How does a small protein grip a surface made mostly of strands, where greasy side chains lie among charged ones? It has to cover the nonpolar groups without leaving the polar ones short of partners. That is the problem posed here by a DUF1579 domain-containing protein from Gemmatimonadaceae.

The target sequence, which may be one domain of the protein: MFSGFLTARRAIRSGIFSVMMLCAIHPVAAQPPSMPGADTARARLAPLKWLVGEWAGPATISSGGRTFTLTQRETVQEAANGTVLMIRGRGSMLDASKVEREVFQAAGLLTYDIGLRRFTWVSSGGTGHLGVTEALVTDSAFVWSTGDRGNMKTRYTITRTPAGEWYEVGEESSDGVTWKRTIEMRLVKH

The starting design, a 66-residue minibinder: MKISPKLAKYLKGNYILYSKEELEEAIKEQPNSLPTDLKDDELLIVRQDPETGGLDFIIVKKDEVE

Folding the sequences together gives this model.
Amino acid sequence: MFSGFLTARRAIRSGIFSVMMLCAIHPVAAQPPSMPGADTARARLAPLKWLVGEWAGPATISSGGRTFTLTQRETVQEAANGTVLMIRGRGSMLDASKVEREVFQAAGLLTYDIGLRRFTWVSSGGTGHLGVTEALVTDSAFVWSTGDRGNMKTRYTITRTPAGEWYEVGEESSDGVTWKRTIEMRLVKH
Amino acid sequence: MKISPKLAKYLKGNYILYSKEELEEAIKEQPNSLPTDLKDDELLIVRQDPETGGLDFIIVKKDEVE
């Protein structure tokens, strides 16, 4: 009962044969480009595909008992083979010389995180801090947050109007129960 | 316009500065977009707050700028 050791002992040098880095390479190279997780992430983002494009319109901000309006522009792009939405926001006003000046910039990244089984929203308003929060996505709304700042909570709700507009309301709360509007915007795709 | 060293240190990054007259003219282009109660000796500064990321509206006296 010679377990193939005639030449089999030589087969061990497959330890040699464990030049198996080939195996690692081959399996990876042969796999299809689509993974089950990626298919799930794309499917979960599908209700938000209407956001993709270029948007502009008025944004009205309430602060300190005053209201003011700026021109908001949003760019939404698919990335990473449709598993991510990248969102870039800019707000502008005319300066004293009637030149348009950007006075507000923000960016965000939305994915369905397979490991957490939820939407993850990563955002920045240019402070050097990232907000990493759960977003809620339904057939009718996208709800996101910048994360808590002490007891202050934020909530931003994006809906599509019957006219196809990006309608967004931002709110703040110090107790999670009573919410005060801080921003309202209505953007048109162009 | 020359802003004081104290104010310049406070104003990091991009901002817009308005006098009362400039604000009144800007409001004609964008009604309801800006406060309307600026005094003759005041300036309005609009900027993104680098600590919060929110839009900030600051009123200062002109003698702090010149």

All structures and binding effects here come from computation, with none measured. Every substitution is made in the binder, and each trial is compared with the current lead, initially the starting design.

## Trial 1: positions 18 and 30

What happens with Y18N and Q30N? Tyr18, on the binder's first strand, hydrogen-bonds to the backbone of the target's Leu94 and lies against its Asp95. Loop residue Gln30 only grazes the target's Thr69, Met93 and Leu94.

Result: The pair comes out behind in the prediction and is dropped. The binder cannot be placed reliably, so the new contacts are unknown. Asparagine plausibly lacks tyrosine's reach and surface, though either substitution could be responsible.

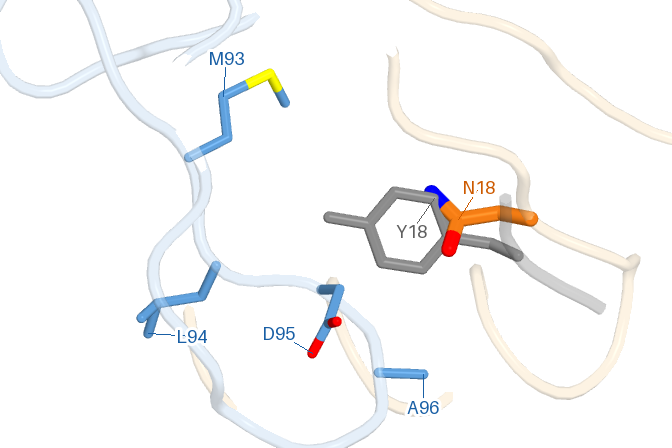
Y18N near the target's Met93, Leu94, Asp95 and Ala96, with the old side chain gray, the new one orange and target residues blue. In every panel, a dashed line is a polar contact in that particular model; only those that persist from model to model count as bonds in the text.

## Trial 2: positions 32 and 35

How does the binder's loop take N32T and P35W? Asn32 skims the target's Thr67, Phe68 and Thr69, while Pro35 rests on its Arg66.

Result: Predicted binding is about the same, and the lead stands. Thr32 meets the target's Thr69, and Trp35 and the binder's Leu44 meet its Phe68. The new packing may simply offset the lost proline contact.

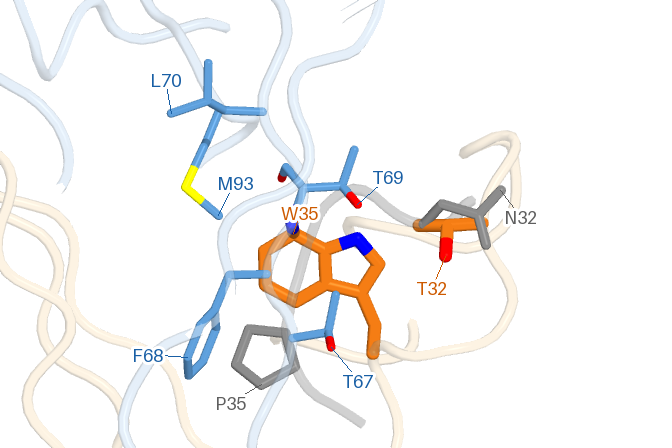
P35W and N32T by the target's Thr67, Phe68 and Thr69, with the old binder laid onto the new pose.

## Trial 3: positions 52 and 59

What do T52I and I59M do? Thr52, in a loop, brushes the target's Thr127 and Arg149. Ile59, on the third strand, has no lasting target contact.

Result: Both are predicted to be tolerated, and neither is kept. Ile52 leans on the target's Arg149, while Met59 finds no steady partner. A contact with a flexible arginine may be worth little.

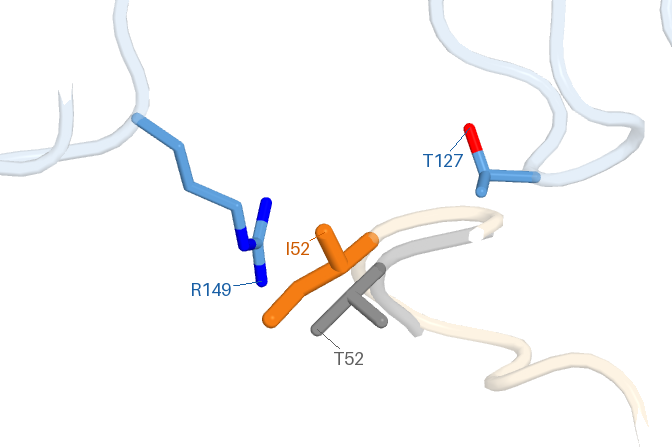
T52I beside the target's Thr127 and Arg149.

## Trial 4: positions 34 and 35

Where do L34W and P35G take the design? These loop residues, Leu34 and Pro35, cover the target's Met93 and Arg66, respectively.

Result: The predicted effect is neutral, so the lead is unchanged. The binder shifts, Trp34 meets the target's Thr67, and Gly35 holds no steady contact. The binder's Val46 now packs against the target's Met93, perhaps compensating for the leucine.

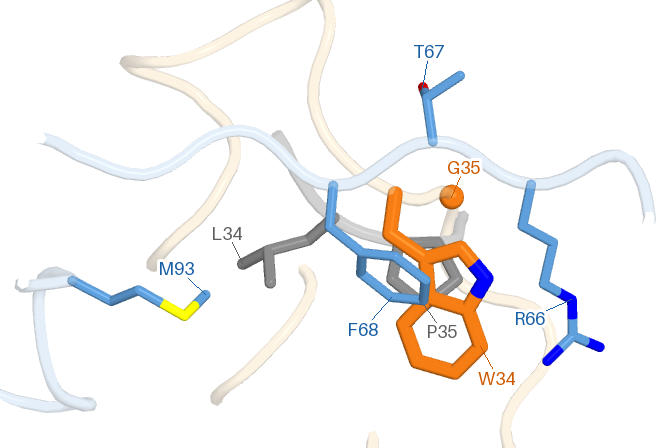
L34W and P35G near the target's Arg66, Thr67, Phe68 and Met93.

## Trial 5: position 57

What follows from F57L? Phe57, on the third strand, sits against the target's Phe68.

Result: Predicted binding is stronger, and this becomes the current lead. Leu57 keeps the Phe68 contact. The binder's Val46 gains the target's Phe68 and Met93, and its Asn14 gains Val103, although its Gln48 loses a backbone hydrogen bond to Val103. The smaller, still nonpolar leucine probably lets neighbouring side chains settle onto the target.

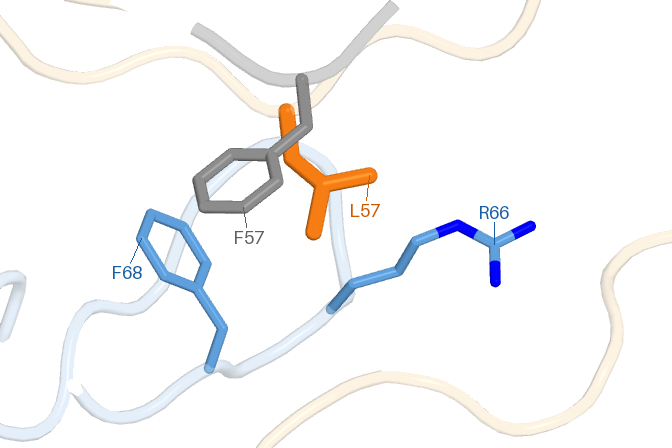
F57L with the target's Arg66 and Phe68.

## Trial 6: positions 26 and 56

How do A26V and D56E fare? Ala26, in the second helix, scarcely reaches the target's Leu94. Asp56, on the third strand, grazes its Ser63.

Result: The pair is predicted to be advantageous, and both enter the lead. Val26 packs against the target's Leu94, while Glu56 stays marginal. The binder's Tyr18 gains the target's Ala96, and its Glu29 stops packing against Lys98. Valine's extra methyl groups may fill a gap beside Leu94, but the two substitutions are not tested separately.

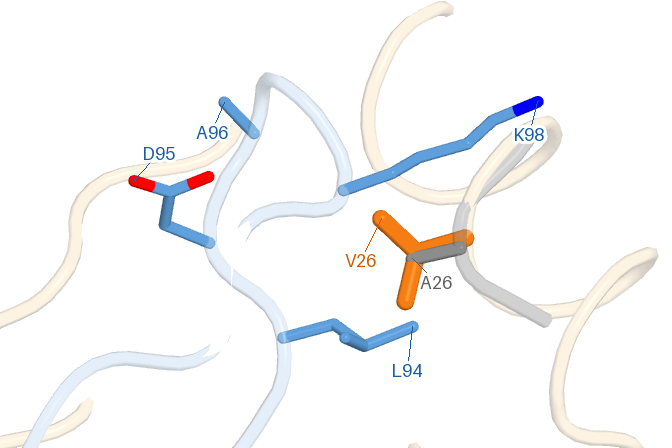
A26V by the target's Leu94, Asp95, Ala96 and Lys98.

## Trial 7: positions 51 and 57

What about E51Y with L57V? Loop residue Glu51 skims the target's Thr127. In the current lead, Leu57 contacts the target's Arg66 and Phe68, and its backbone hydrogen-bonds to Ser63.

Result: The predicted effect is negative, and both are discarded. Tyr51 remains peripheral, while Val57 retains only Phe68. Position 57 may need an intermediate size, with phenylalanine too bulky and valine too short, though Tyr51 could share the blame.

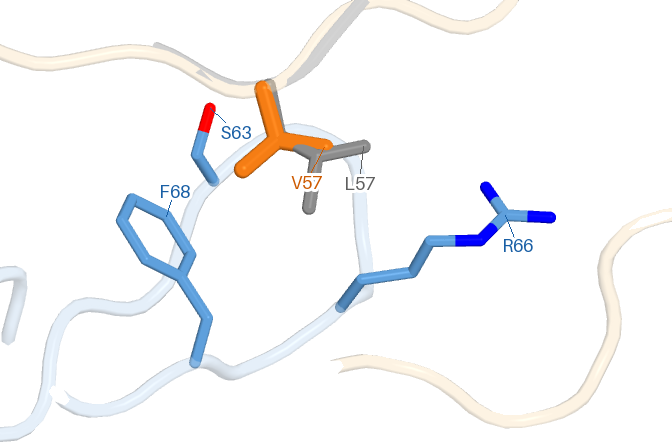
L57V with the target's Ser63, Arg66 and Phe68.

## Trial 8: positions 14 and 55

How does the interface respond to N14S and L55V? Loop residue Asn14 touches the target's Val103. Leu55, on the third strand, nestles among its Ile61, Leu70, Val103 and Phe104.

Result: Predicted binding is weaker, so the lead stays. Ser14 keeps Val103, but Val55 reaches only the target's Phe68 and Phe104. The binder also loses contacts from Val46 to Phe68, Leu57 to Ser63 and Ile59 to Arg66. Valine likely underfills this hydrophobic patch, although the serine's part is unresolved.

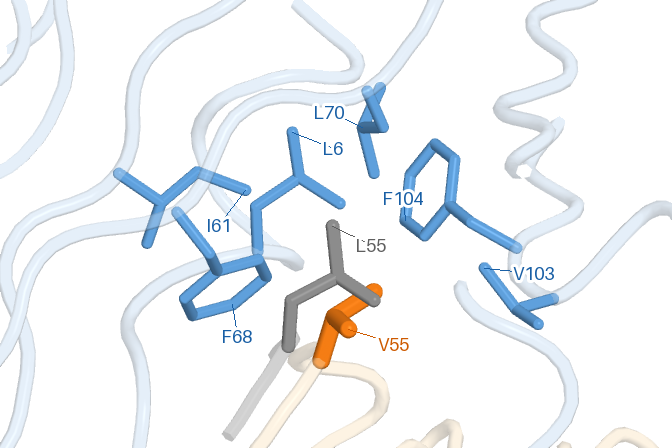
L55V among the target's Ile61, Phe68, Leu70, Val103 and Phe104.

## Trial 9: position 30

What does the negative charge of Q30E do? Gln30 now lies against the target's Leu94.

Result: The prediction hardly moves, and the substitution is not kept. Glu30 makes the same contact, which suggests that Leu94 uses the carbon stem common to both side chains.

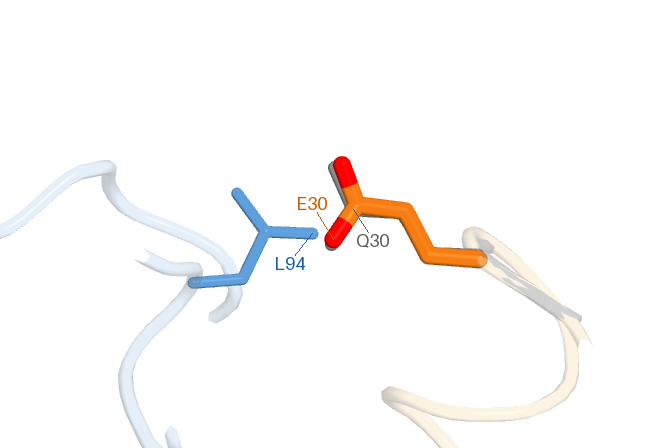
Q30E beside the target's Leu94.

## Trial 10: position 47

How does R47F play out? Arg47, on the second strand, only brushes the target's Val103.

Result: It is predicted to be tolerated, leaving the lead in place. Phe47 is just as marginal, so its ring probably buries little target surface. The binder's Leu55 gains the target's Phe68, and its Glu56 hydrogen-bonds to Ser63, with no clear predicted benefit.

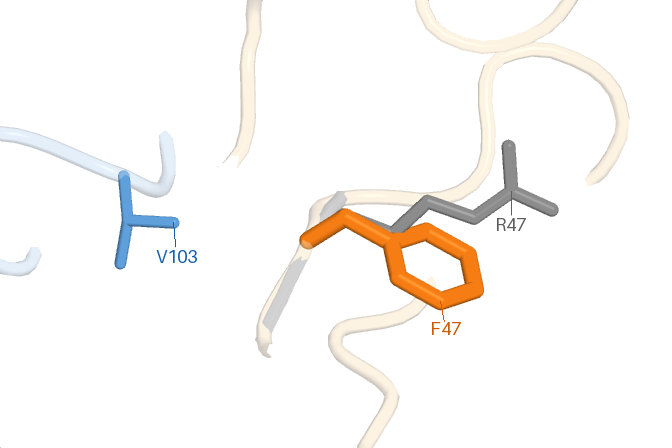
R47F near the target's Val103.

## Trial 11: positions 30 and 47

What if Q30E and R47F come together? Again, Gln30 contacts the target's Leu94, and Arg47 grazes its Val103.

Result: The combination comes out level in the prediction and is set aside. Both positions keep their contacts. The salt bridge to the target's Lys98 passes from the binder's Glu25 to Glu29, and its Val26 gains the target's Asp95 as Tyr18 loses Asp95 and Ala96. These exchanges may cancel.

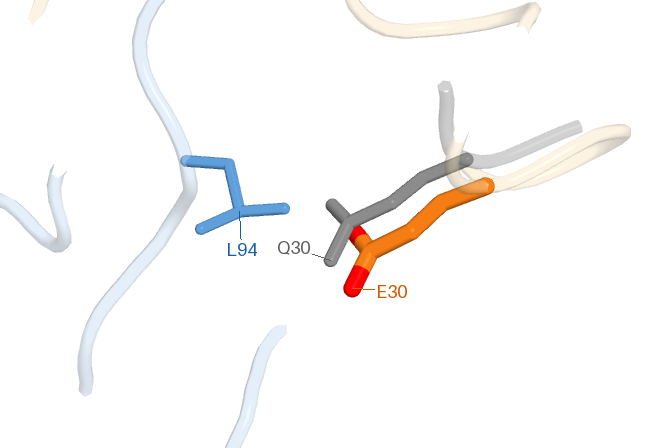
Q30E with the target's Leu94.

## Trial 12: positions 15 and 25

What comes of Y15M and E25Y? Tyr15, on the first strand, skims the target's Arg101 and Val103. Glu25, in the second helix, forms a salt bridge with its Lys98.

Result: The pair is predicted to be damaging and is not retained. Met15 grazes only Val103, and Tyr25 lies along Lys98 with no charge to offer. The binder's Glu29 takes over the salt bridge but leaves the target's Leu94. That trade may be costly, as may losing the ring at position 15.

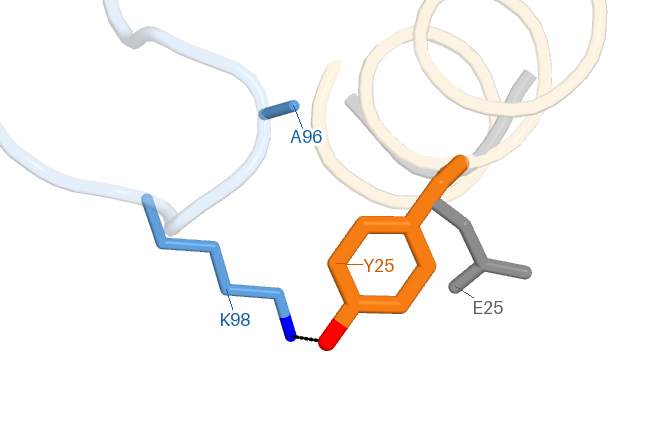
E25Y by the target's Ala96 and Lys98.

## Trial 13: positions 29 and 30

And E29V with Q30R? Glu29, in the second helix, and Gln30, just beyond it, both rest on the target's Leu94.

Result: This design comes out ahead in the prediction and becomes the current lead. Val29 covers the target's Leu94 and Lys98, and the binder's Glu25 adds packing against Lys98. Arg30 keeps Leu94 and forms a salt bridge with the target's Glu100. Arginine seems to supply both a carbon stem and a complementary charge, but valine may contribute too.

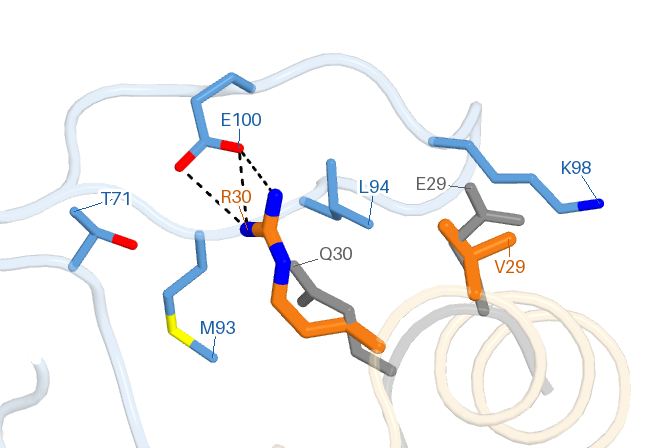
Q30R and E29V with the target's Leu94, Lys98 and Glu100.

## Trial 14: positions 30 and 59

What is the effect of R30A and I59E? Arg30 engages the target's Leu94 and Glu100, and Ile59 now leans on its Arg66.

Result: The predicted effect is negative, and the lead holds. Glu59 gains a salt bridge with Arg66, but Ala30 loses Glu100 and scarcely reaches Leu94. The binder's Val26 and Val29 also leave Leu94, and its Glu25 stops packing against the target's Lys98. Arg30 may help seat the helix, though Glu59 could carry its own cost.

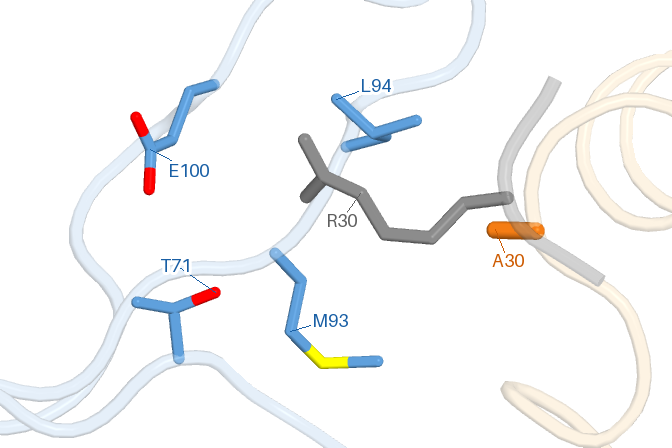
R30A near the target's Met93, Leu94 and Glu100.

## Trial 15: positions 15 and 32

How do Y15M and N32S turn out? Tyr15 brushes the target's Arg101 and Val103, and Asn32 its Thr69.

Result: Predicted binding is weaker, and neither is kept. Met15 grazes Val103, Ser32 grazes Thr69, and the binder's Glu25 loses its packing against the target's Lys98. These small changes do not explain the outcome. Both designs with Y15M fall behind, hinting that Tyr15 supports the binder's fold, but it is never changed alone.

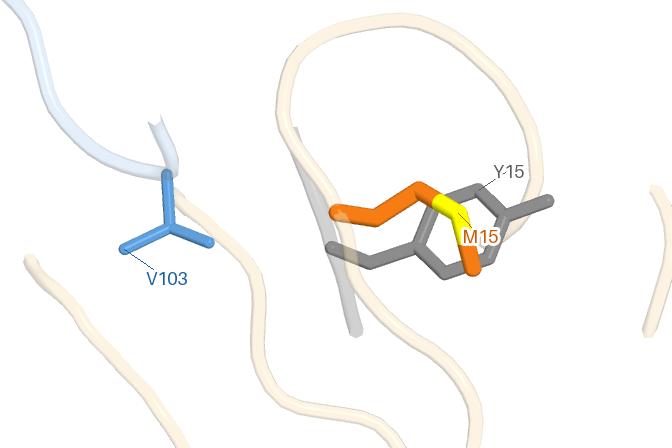
Y15M beside the target's Val103.

## What this target wants

The best design, from trial 13, carries A26V, E29V, Q30R, D56E and F57L. It comes out far ahead of the start in the prediction, with a confidently modelled interface.

Its sequence: MKISPKLAKYLKGNYILYSKEELEEVIKVRPNSLPTDLKDDELLIVRQDPETGGLELIIVKKDEVE

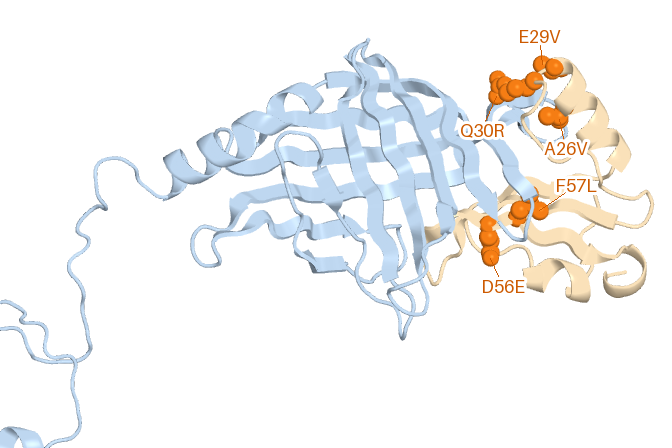
The final complex, with the target pale blue, the binder pale orange and side chains that differ from the start as orange spheres.

The predictions favor nonpolar side chains of the right size on two patches. On one, the binder's Leu55, Leu57 and Val46 cover the target's Ile61, Phe68, Leu70, Val103 and Phe104, with leucine at 57 the only gain traced to a single substitution. On the other, the binder's Ile16, Tyr18, Val26 and Val29 surround the target's Met93 to Ala96, with Tyr18 also hydrogen-bonding to the backbone.

Around these patches, the favored design pairs opposite charges: the binder's Glu25, Arg30 and Asp37 with the target's Lys98, Glu100 and Arg66, respectively. Its Gln48 adds hydrogen bonds to the target's backbone.

Judging from paired substitutions, the predictions argue against shortening the side chains at 18, 55 and 57, cutting Arg30 to alanine, removing Glu25's charge or replacing Tyr15 with methionine. The larger nonpolar groups tried at 34, 35, 47 and 52 bring no predicted gain.